Interviewer: What are we starting with?

Designer: A 74-residue helical minibinder and its target, a YbaB/EbfC family nucleoid-associated protein from a Saprospiraceae bacterium. All the structures and binding effects here come from computation, not measurement.

Interviewer: Here is the target sequence: MFGNFEEQQKEMEKKLKAITVHKASSENEINITMNASLEVENISIDLSKLDLTSSDQLEDLILVTMNEAIQQAQLAQAAESQKMLANMMPGGLGDLGKLFGQ

And the starting binder: SEREDRAVDRMLEILEYEDENGDDDTIMLALWLFLRIMRSAGLDVDEIRERVISYLEESGEDRLVRIVEKIRKL

Backbone model:
Amino acid sequence: MFGNFEEQQKEMEKKLKAITVHKASSENEINITMNASLEVENISIDLSKLDLTSSDQLEDLILVTMNEAIQQAQLAQAAESQKMLANMMPGGLGDLGKLFGQ
Amino acid sequence: SEREDRAVDRMLEILEYEDENGDDDTIMLALWLFLRIMRSAGLDVDEIRERVISYLEESGEDRLVRIVEKIRKL
């Protein structure tokens, strides 16, 4: 029922989706791209760097790399959301970044 | 927890600031962003929301009751 709020939500979500993070495994066996809306946009796998006799190595690399990508995406989301909120509170900006023990 | 306590206080501060300076849509957008930030930091957003709602319901003001229903949907 608040069409303006819903449209502004949509626009801010669109801004979050435009911010991407990239995380690679240590030898670049896999690369994961996520956005700040916490969506996975791409997974890239270099098969030449993998032992293809079993799936165990690949599964482990995906597990670790995905969890790291999620953490980076959450940090990017928080940073951009804080920036957006700060723009809505001119003059109240000084301590917002320290609310969470930074 | 102590983090959720501080977050509840901060959410109320944001609500009061935006209520002085904006319309309901502005209030809702600021609160939506705040809760998103709290979720990203690992806080219990459901607890924070319910505690803020309880505070506003205890105020007894008709304007705040209308905001409560909108906050429930965040």
């Amino acid at each position: 029922m608040f069409g303006n709020f819903e449209e502004q939500q949509k626009e801010m979500e669109k801004k979050l989706k435009a911010i991407t993070v990239h995380k690679a495994s240590s030898e670049n066996e896999i690369n994961i791209t996520m956005n700040a809306s916490l969506e996975v946009e791409n997974i890239s796998i270099d098969l030449s760097k993998l032992d293809l006799t079993s799936s165990d190595q690949l599964e482990d690399l995906i597990l670790v790399t995905m969890n790291e990508a999620i953490q980076q995406a959450q940090l990017a989301q928080a940073a951009e959301s804080q920036k957006m909120l700060a723009n809505m509170m001119p003059g109240g900006l000084g301590d917002l970044g320290k609310l969470f023990g930074q | 927890s102590e983090r959720e306590d501080r977050a509840v206080d901060r959410m109320l501060e944001i609500l009061e600031y935006e209520d002085e300076n904006g319309d309901d849509d502005t209030i809702m957008l600021a609160l939506w962003l705040f809760l998103r930030i709290m979720r990203s930091a690992g806080l219990d957003v459901d607890e924070i929301r319910e505690r803020v709602i309880s505070y506003l319901e205890e105020s007894g003001e008709d304007r705040l009751v209308r905001i409560v229903e909108k906050i429930r949907k965040l």

How does it sit?

Designer: Mostly on its second helix. Binder Asp25, Met28, Leu29 and Trp32 gather around target Phe5, as does Leu74 at the binder's tail. Binder Leu33, Phe34, Ile37 and Met38 cover a largely hydrophobic stretch that includes target Leu85, Leu99 and Phe100. Binder Arg36 forms a salt bridge with target Glu13, and binder Ser40 hydrogen-bonds to target Gln77. The binder's first helix adds contacts with target Met89, Leu96 and Leu99.

Interviewer: How is binding affected by Arg6 to Leu in the binder?

Designer: It isn't, really, in the prediction. Arg6, in the first helix, only grazes target Leu99. Leucine rests against it, but binder Met38 loses touch with target Phe100, so the changes may cancel. The starting design remains the current lead.

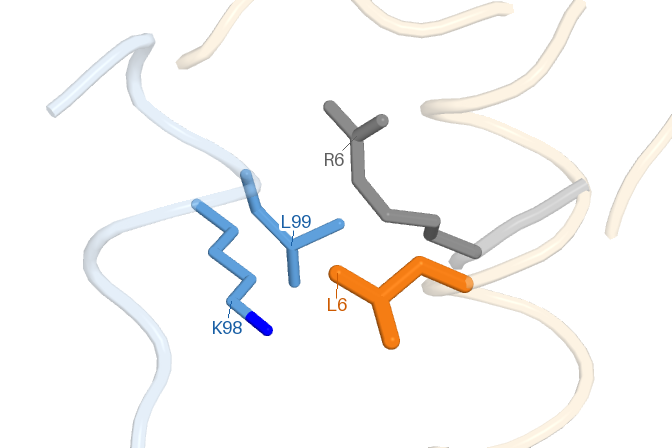
Arg6 to Leu near target Lys98 and Leu99, with the old side chain gray, the new one orange and target residues blue. The close-ups each come from a single predicted structure, whose polar contacts are dashed; some don't hold up in repeat predictions, and the text doesn't count them.

Interviewer: Good or bad for binding: Arg10 to Gly?

Designer: Neither, as modelled. Arg10, also in the first helix, lies against target Leu96 and Leu99, whereas glycine hardly reaches target Leu93. Binder Phe34 picks up Leu96, perhaps compensating. The edit isn't kept.

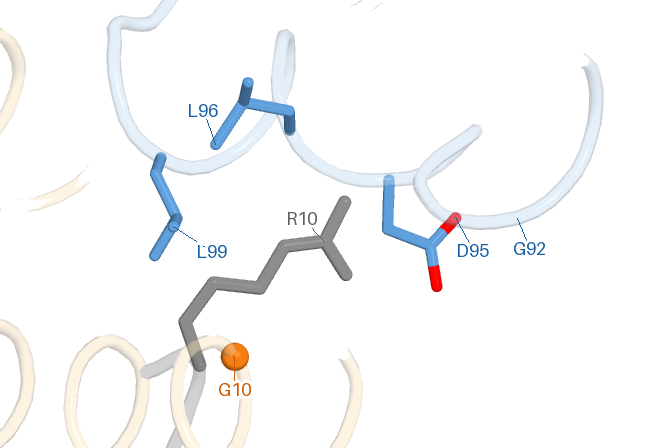
Arg10 to Gly, with target Gly92, Asp95, Leu96 and Leu99.

Interviewer: Would the Arg10 to Met variant bind better or worse than the current lead?

Designer: It's predicted to be about the same. Methionine keeps both leucine contacts and adds target Leu93. Since neither removing the side chain nor making it hydrophobic matters much, this position seems to contribute little. The lead stands.

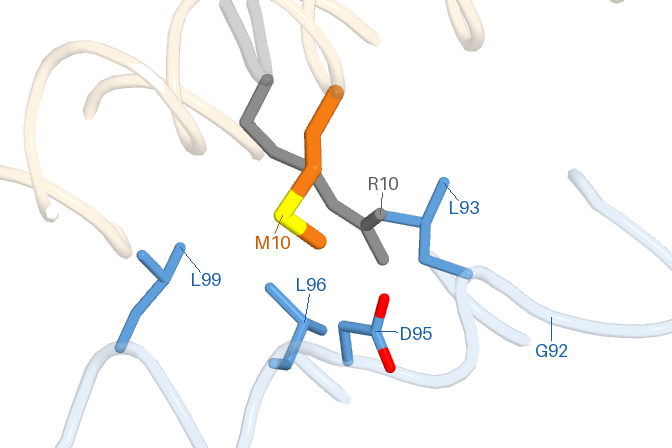
Arg10 to Met, with target Leu93, Leu96 and Leu99.

Interviewer: Is the variant with Leu29 to Asp and Ala30 to Tyr expected to keep, gain or lose binding?

Designer: To lose a great deal, so it's dropped. In the lead, Leu29 sits among target Phe5, Gln8, Gln9, Met12 and Met88, and Ala30 also touches Met88. The variant has no reliable modelled placement. Burying a charge could be costly, and tyrosine may be too bulky, but I can't separate the two.

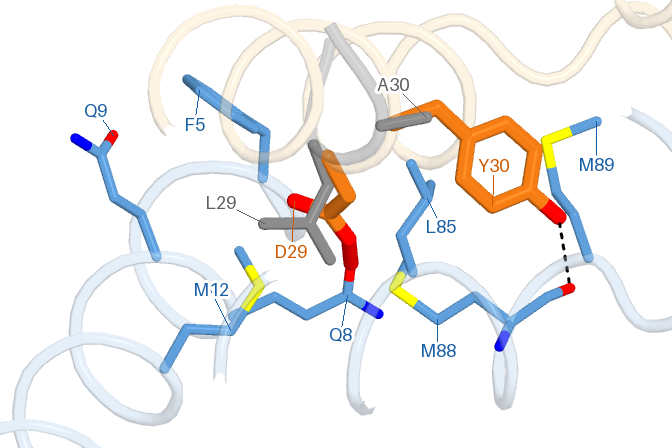
Leu29 to Asp and Ala30 to Tyr, with target Phe5, Met12, Leu85 and Met88.

Interviewer: What does Met28 to Ile do to binding?

Designer: The predicted effect is negative, and methionine stays. Isoleucine keeps the contact with target Phe5 and adds target Phe2, so the contacts don't explain the decline. Its branching next to the backbone may suit this spot in the second helix poorly.

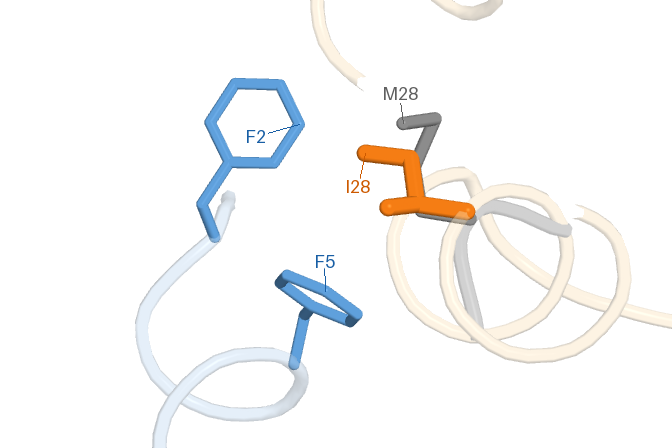
Met28 to Ile beside target Phe2 and Phe5.

Interviewer: Ile37 to Met with Leu74 to His: good or bad?

Designer: Bad, by the prediction. Methionine retains target Ser81, Gln82 and Phe100 but loses isoleucine's contact with target Leu85. Histidine at the tail still meets target Phe5 and adds Glu6. Looser hydrophobic packing is plausible, though either edit could be responsible. Neither is kept.

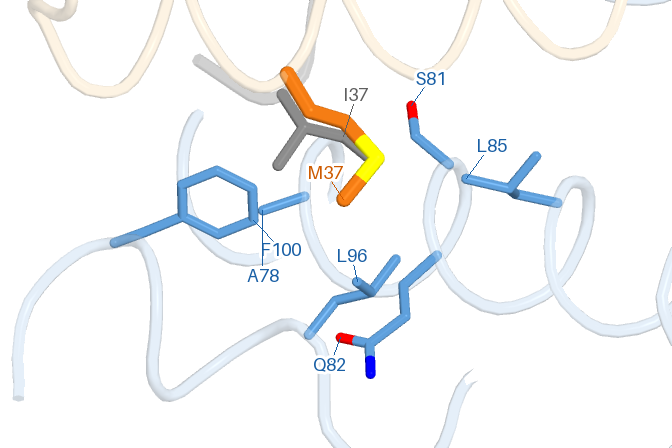
Ile37 to Met, with target Ser81, Gln82, Leu85 and Phe100.

Interviewer: Suppose I'm considering Met28 to Asn with Leu74 to Phe. Better or worse than the current lead?

Designer: Worse; predicted binding drops. Asparagine still touches target Phe5, but offers the ring a smaller, polar partner. Phenylalanine at the tail loses leucine's steady contact with that same ring. Both could leave Phe5 less well covered, and the lead is unchanged.

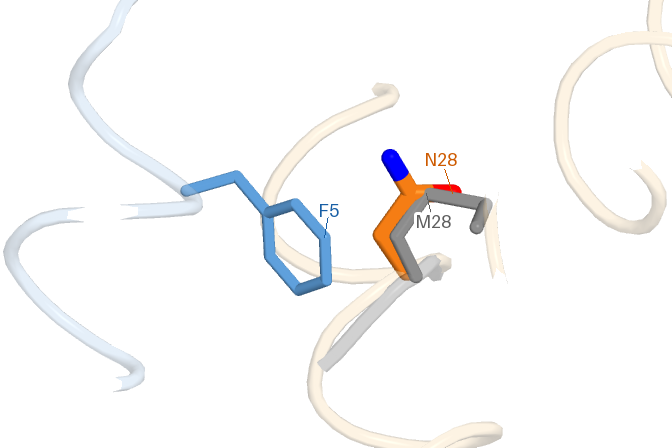
Met28 to Asn beside target Phe5.

Interviewer: Should I expect Met38 to Leu with Ser40 to Ile to keep, gain or lose binding?

Designer: It's predicted to gain, and becomes the current lead. Both edits lie late in the second helix. Ile40 trades serine's hydrogen bond for packing against target Gln74, Gln77 and Ala78. Leu38 gives up target Phe100 and only brushes Leu99, which binder Leu43 now meets. The broader contact at position 40 is an appealing explanation, since even glutamines offer carbon surface to pack against, but neither edit appears alone.

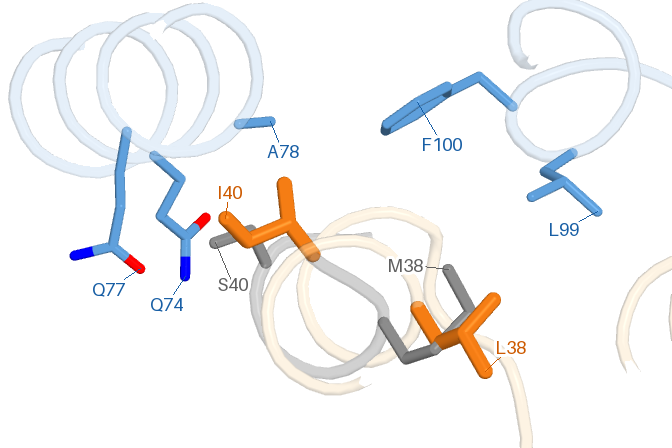
Ser40 to Ile and Met38 to Leu, with target Gln74, Gln77, Ala78, Leu99 and Phe100.

Interviewer: How does binding respond to Arg10 to Glu with Met28 to Leu?

Designer: Hardly at all in the model, so neither is adopted. Glu10 touches target Leu96 as arginine does, and Leu28 retains target Phe5. Leucine is hydrophobic and branches farther from the backbone than isoleucine, which may be why it's tolerated.

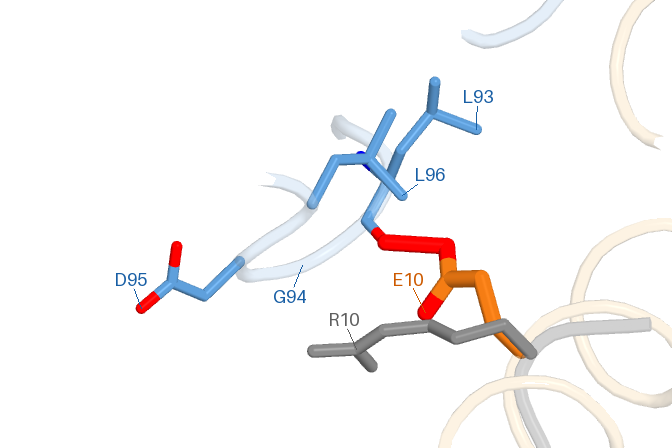
Arg10 to Glu, with target Leu93, Asp95 and Leu96.

Interviewer: Good or bad: Arg6 to Val with Arg36 to Glu?

Designer: Neither, the prediction says. In the current lead, Arg6 hydrogen-bonds to the backbone of target Lys98; valine packs against target Leu99 instead. Glu36 loses the salt bridge to target Glu13 and only skims Gln77 and Ser81. The bridge seems dispensable, although new packing by binder Ile14 and Ala41 could mask a cost. Both arginines stay.

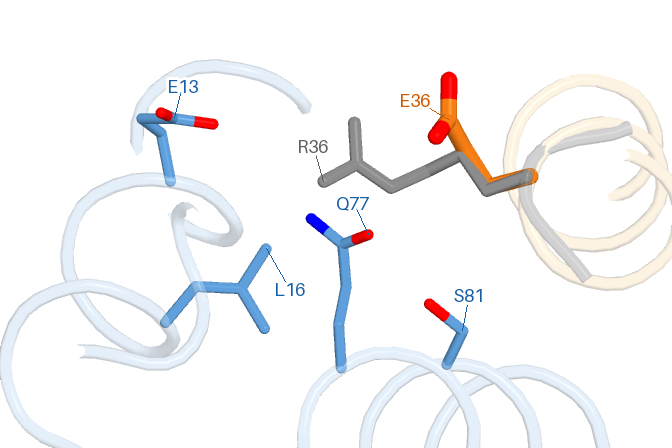
Arg36 to Glu, with target Glu13, Leu16, Gln77 and Ser81.

Interviewer: And Arg10 to Glu alone, better or worse?

Designer: About the same in predicted binding, so the lead holds. Either side chain touches target Leu96, presumably through its carbon stem. Reversing the charge here seems to matter little.

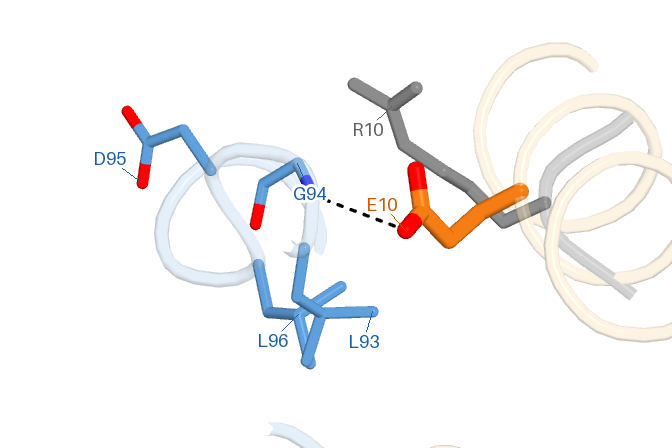
Arg10 to Glu, with target Leu93, Gly94, Asp95 and Leu96.

Interviewer: Is Tyr17 to Met with Ala30 to Met likely to keep, gain or lose binding?

Designer: It's expected to keep it. In the first helix, Met17 holds target Met89 but lets go of Pro90. In the second, Met30 extends beyond target Met88 to Leu85 and Met89. A loss and a gain may balance, and neither edit goes forward.

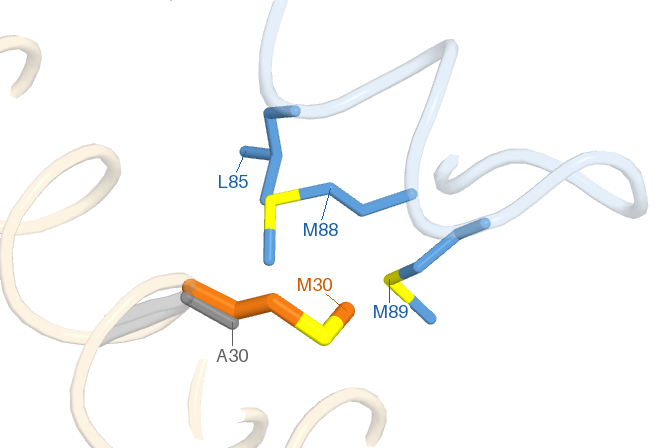
Ala30 to Met, with target Leu85, Met88 and Met89.

Interviewer: How is binding affected by Val52 to Ala?

Designer: The computed binding scarcely moves. Position 52 is in the binder's third helix, where neither side chain makes lasting contact with the target. Valine stays.

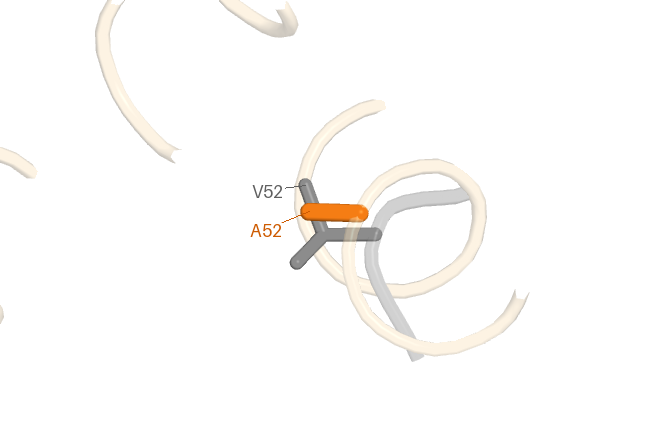
Val52 to Ala, with no target residue near enough to draw.

Interviewer: Is Ile37 to Glu good or bad?

Designer: Very bad, as predicted, and it's discarded. Glutamate gains a hydrogen bond to target Ser81 and still touches Phe100, but loses Gln82. Binder Ile40 also comes away from target Gln74 and Ala78, and binder Leu43 from target Leu99. The hydrogen bond probably can't repay the cost of taking a charge out of water and into this greasy patch.

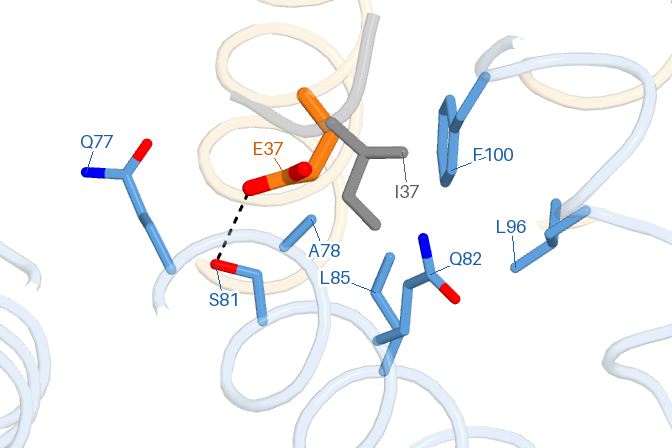
Ile37 to Glu, with target Ser81, Gln82, Leu85 and Phe100.

Interviewer: Would Leu29 to Phe bind better or worse than the current lead?

Designer: Better; predicted binding improves, making this the current lead. Phenylalanine keeps leucine's contacts with target Phe5, Gln8, Met12 and Met88 and also reaches Met84. The larger ring probably fills the space more completely, and methionines generally pack well against aromatic side chains.

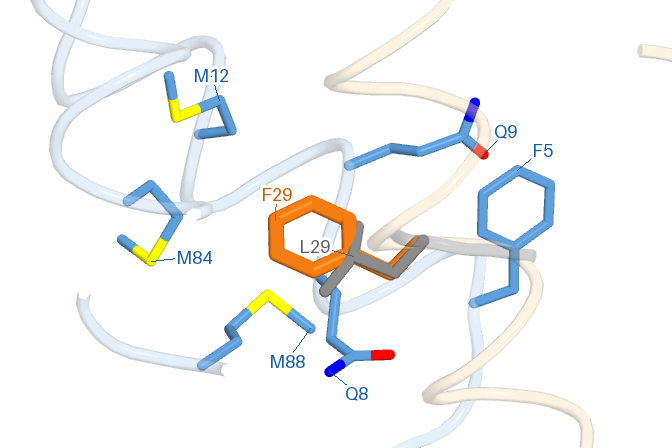
Leu29 to Phe, with target Phe5, Gln8, Met12, Met84 and Met88.

Interviewer: What's expected of Asp25 to Leu with Phe29 back to Leu: keep, gain or lose?

Designer: A predicted loss, so the lead stays. Leu25 meets target Asn4 and Phe5 just as aspartate does, while Leu29 gives up target Met84 and Met88. The previous variant suggests that removing the ring explains at least part of this; the effect of Leu25 by itself is unknown.

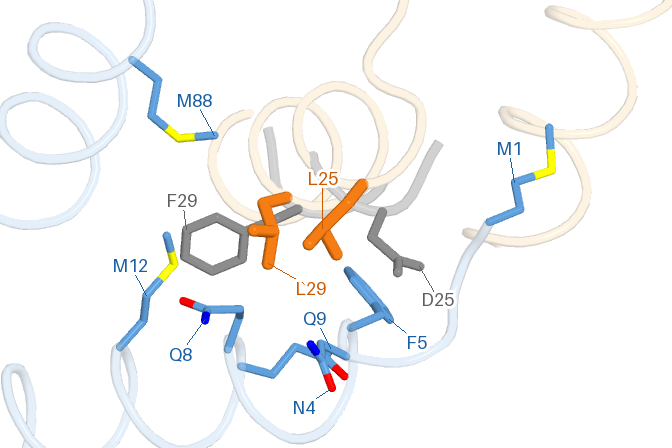
Phe29 to Leu and Asp25 to Leu, with target Asn4, Phe5, Met12 and Met88.

Interviewer: How does Ala30 to Val affect binding?

Designer: Negatively, in the model, so alanine stays. Valine adds target Leu85 and Met89 to the Met88 contact, but binder Phe34 loses Leu85. Size alone seems an unlikely cause, since methionine is tolerated in an earlier paired variant. Valine's stiff branching near the backbone may crowd the interface or suit the helix less well.

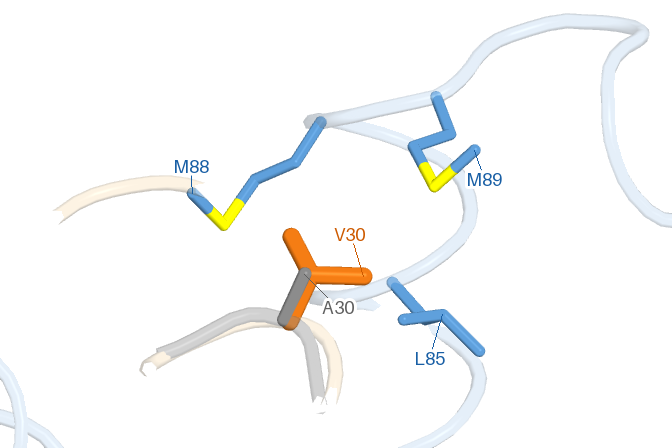
Ala30 to Val, with target Leu85, Met88 and Met89.

Interviewer: Which design comes out best overall?

Designer: The one carrying Leu29 to Phe, Met38 to Leu and Ser40 to Ile. Its predicted binding is far better than the starting design's, with a confidently modelled interface. Its sequence is: SEREDRAVDRMLEILEYEDENGDDDTIMFALWLFLRILRIAGLDVDEIRERVISYLEESGEDRLVRIVEKIRKL

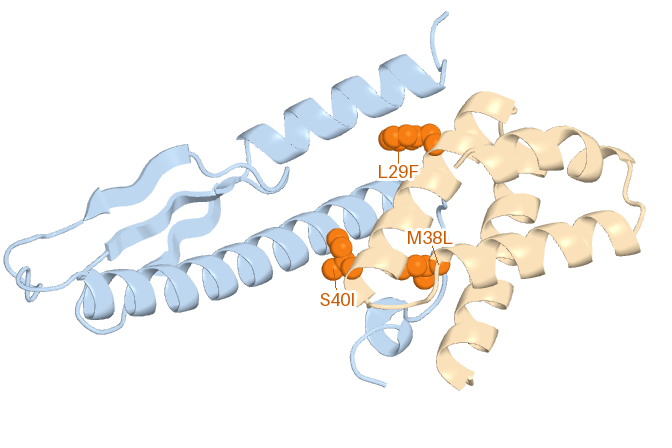
The final complex, with the target pale blue, the binder pale orange and side chains that differ from the start as orange spheres.

Interviewer: So what does this target want from a binder?

Designer: The predictions favor a hydrophobic face along the binder's second helix. That means phenylalanine at 29, among target Phe5, Met12, Met84 and Met88; isoleucine at 37, against target Ser81, Gln82 and Phe100; and Ile40 together with Leu38, the isoleucine lying on target Gln74, Gln77 and Ala78. Binder Trp32, Leu33 and Phe34 also make extensive contacts, though no variant edits them. Methionine or leucine suits position 28, and alanine suffices at 30. Binder positions 6 and 10 look permissive, and the Arg36 salt bridge may be optional.

The predictions argue against a negative charge at 37, and probably at 29, and against branching next to the backbone at 28 or 30. Both variants that replace binder Leu74 also fare worse, though each carries another edit. Added contacts alone don't promise better predicted binding; the side chain has to suit the space and its neighbors.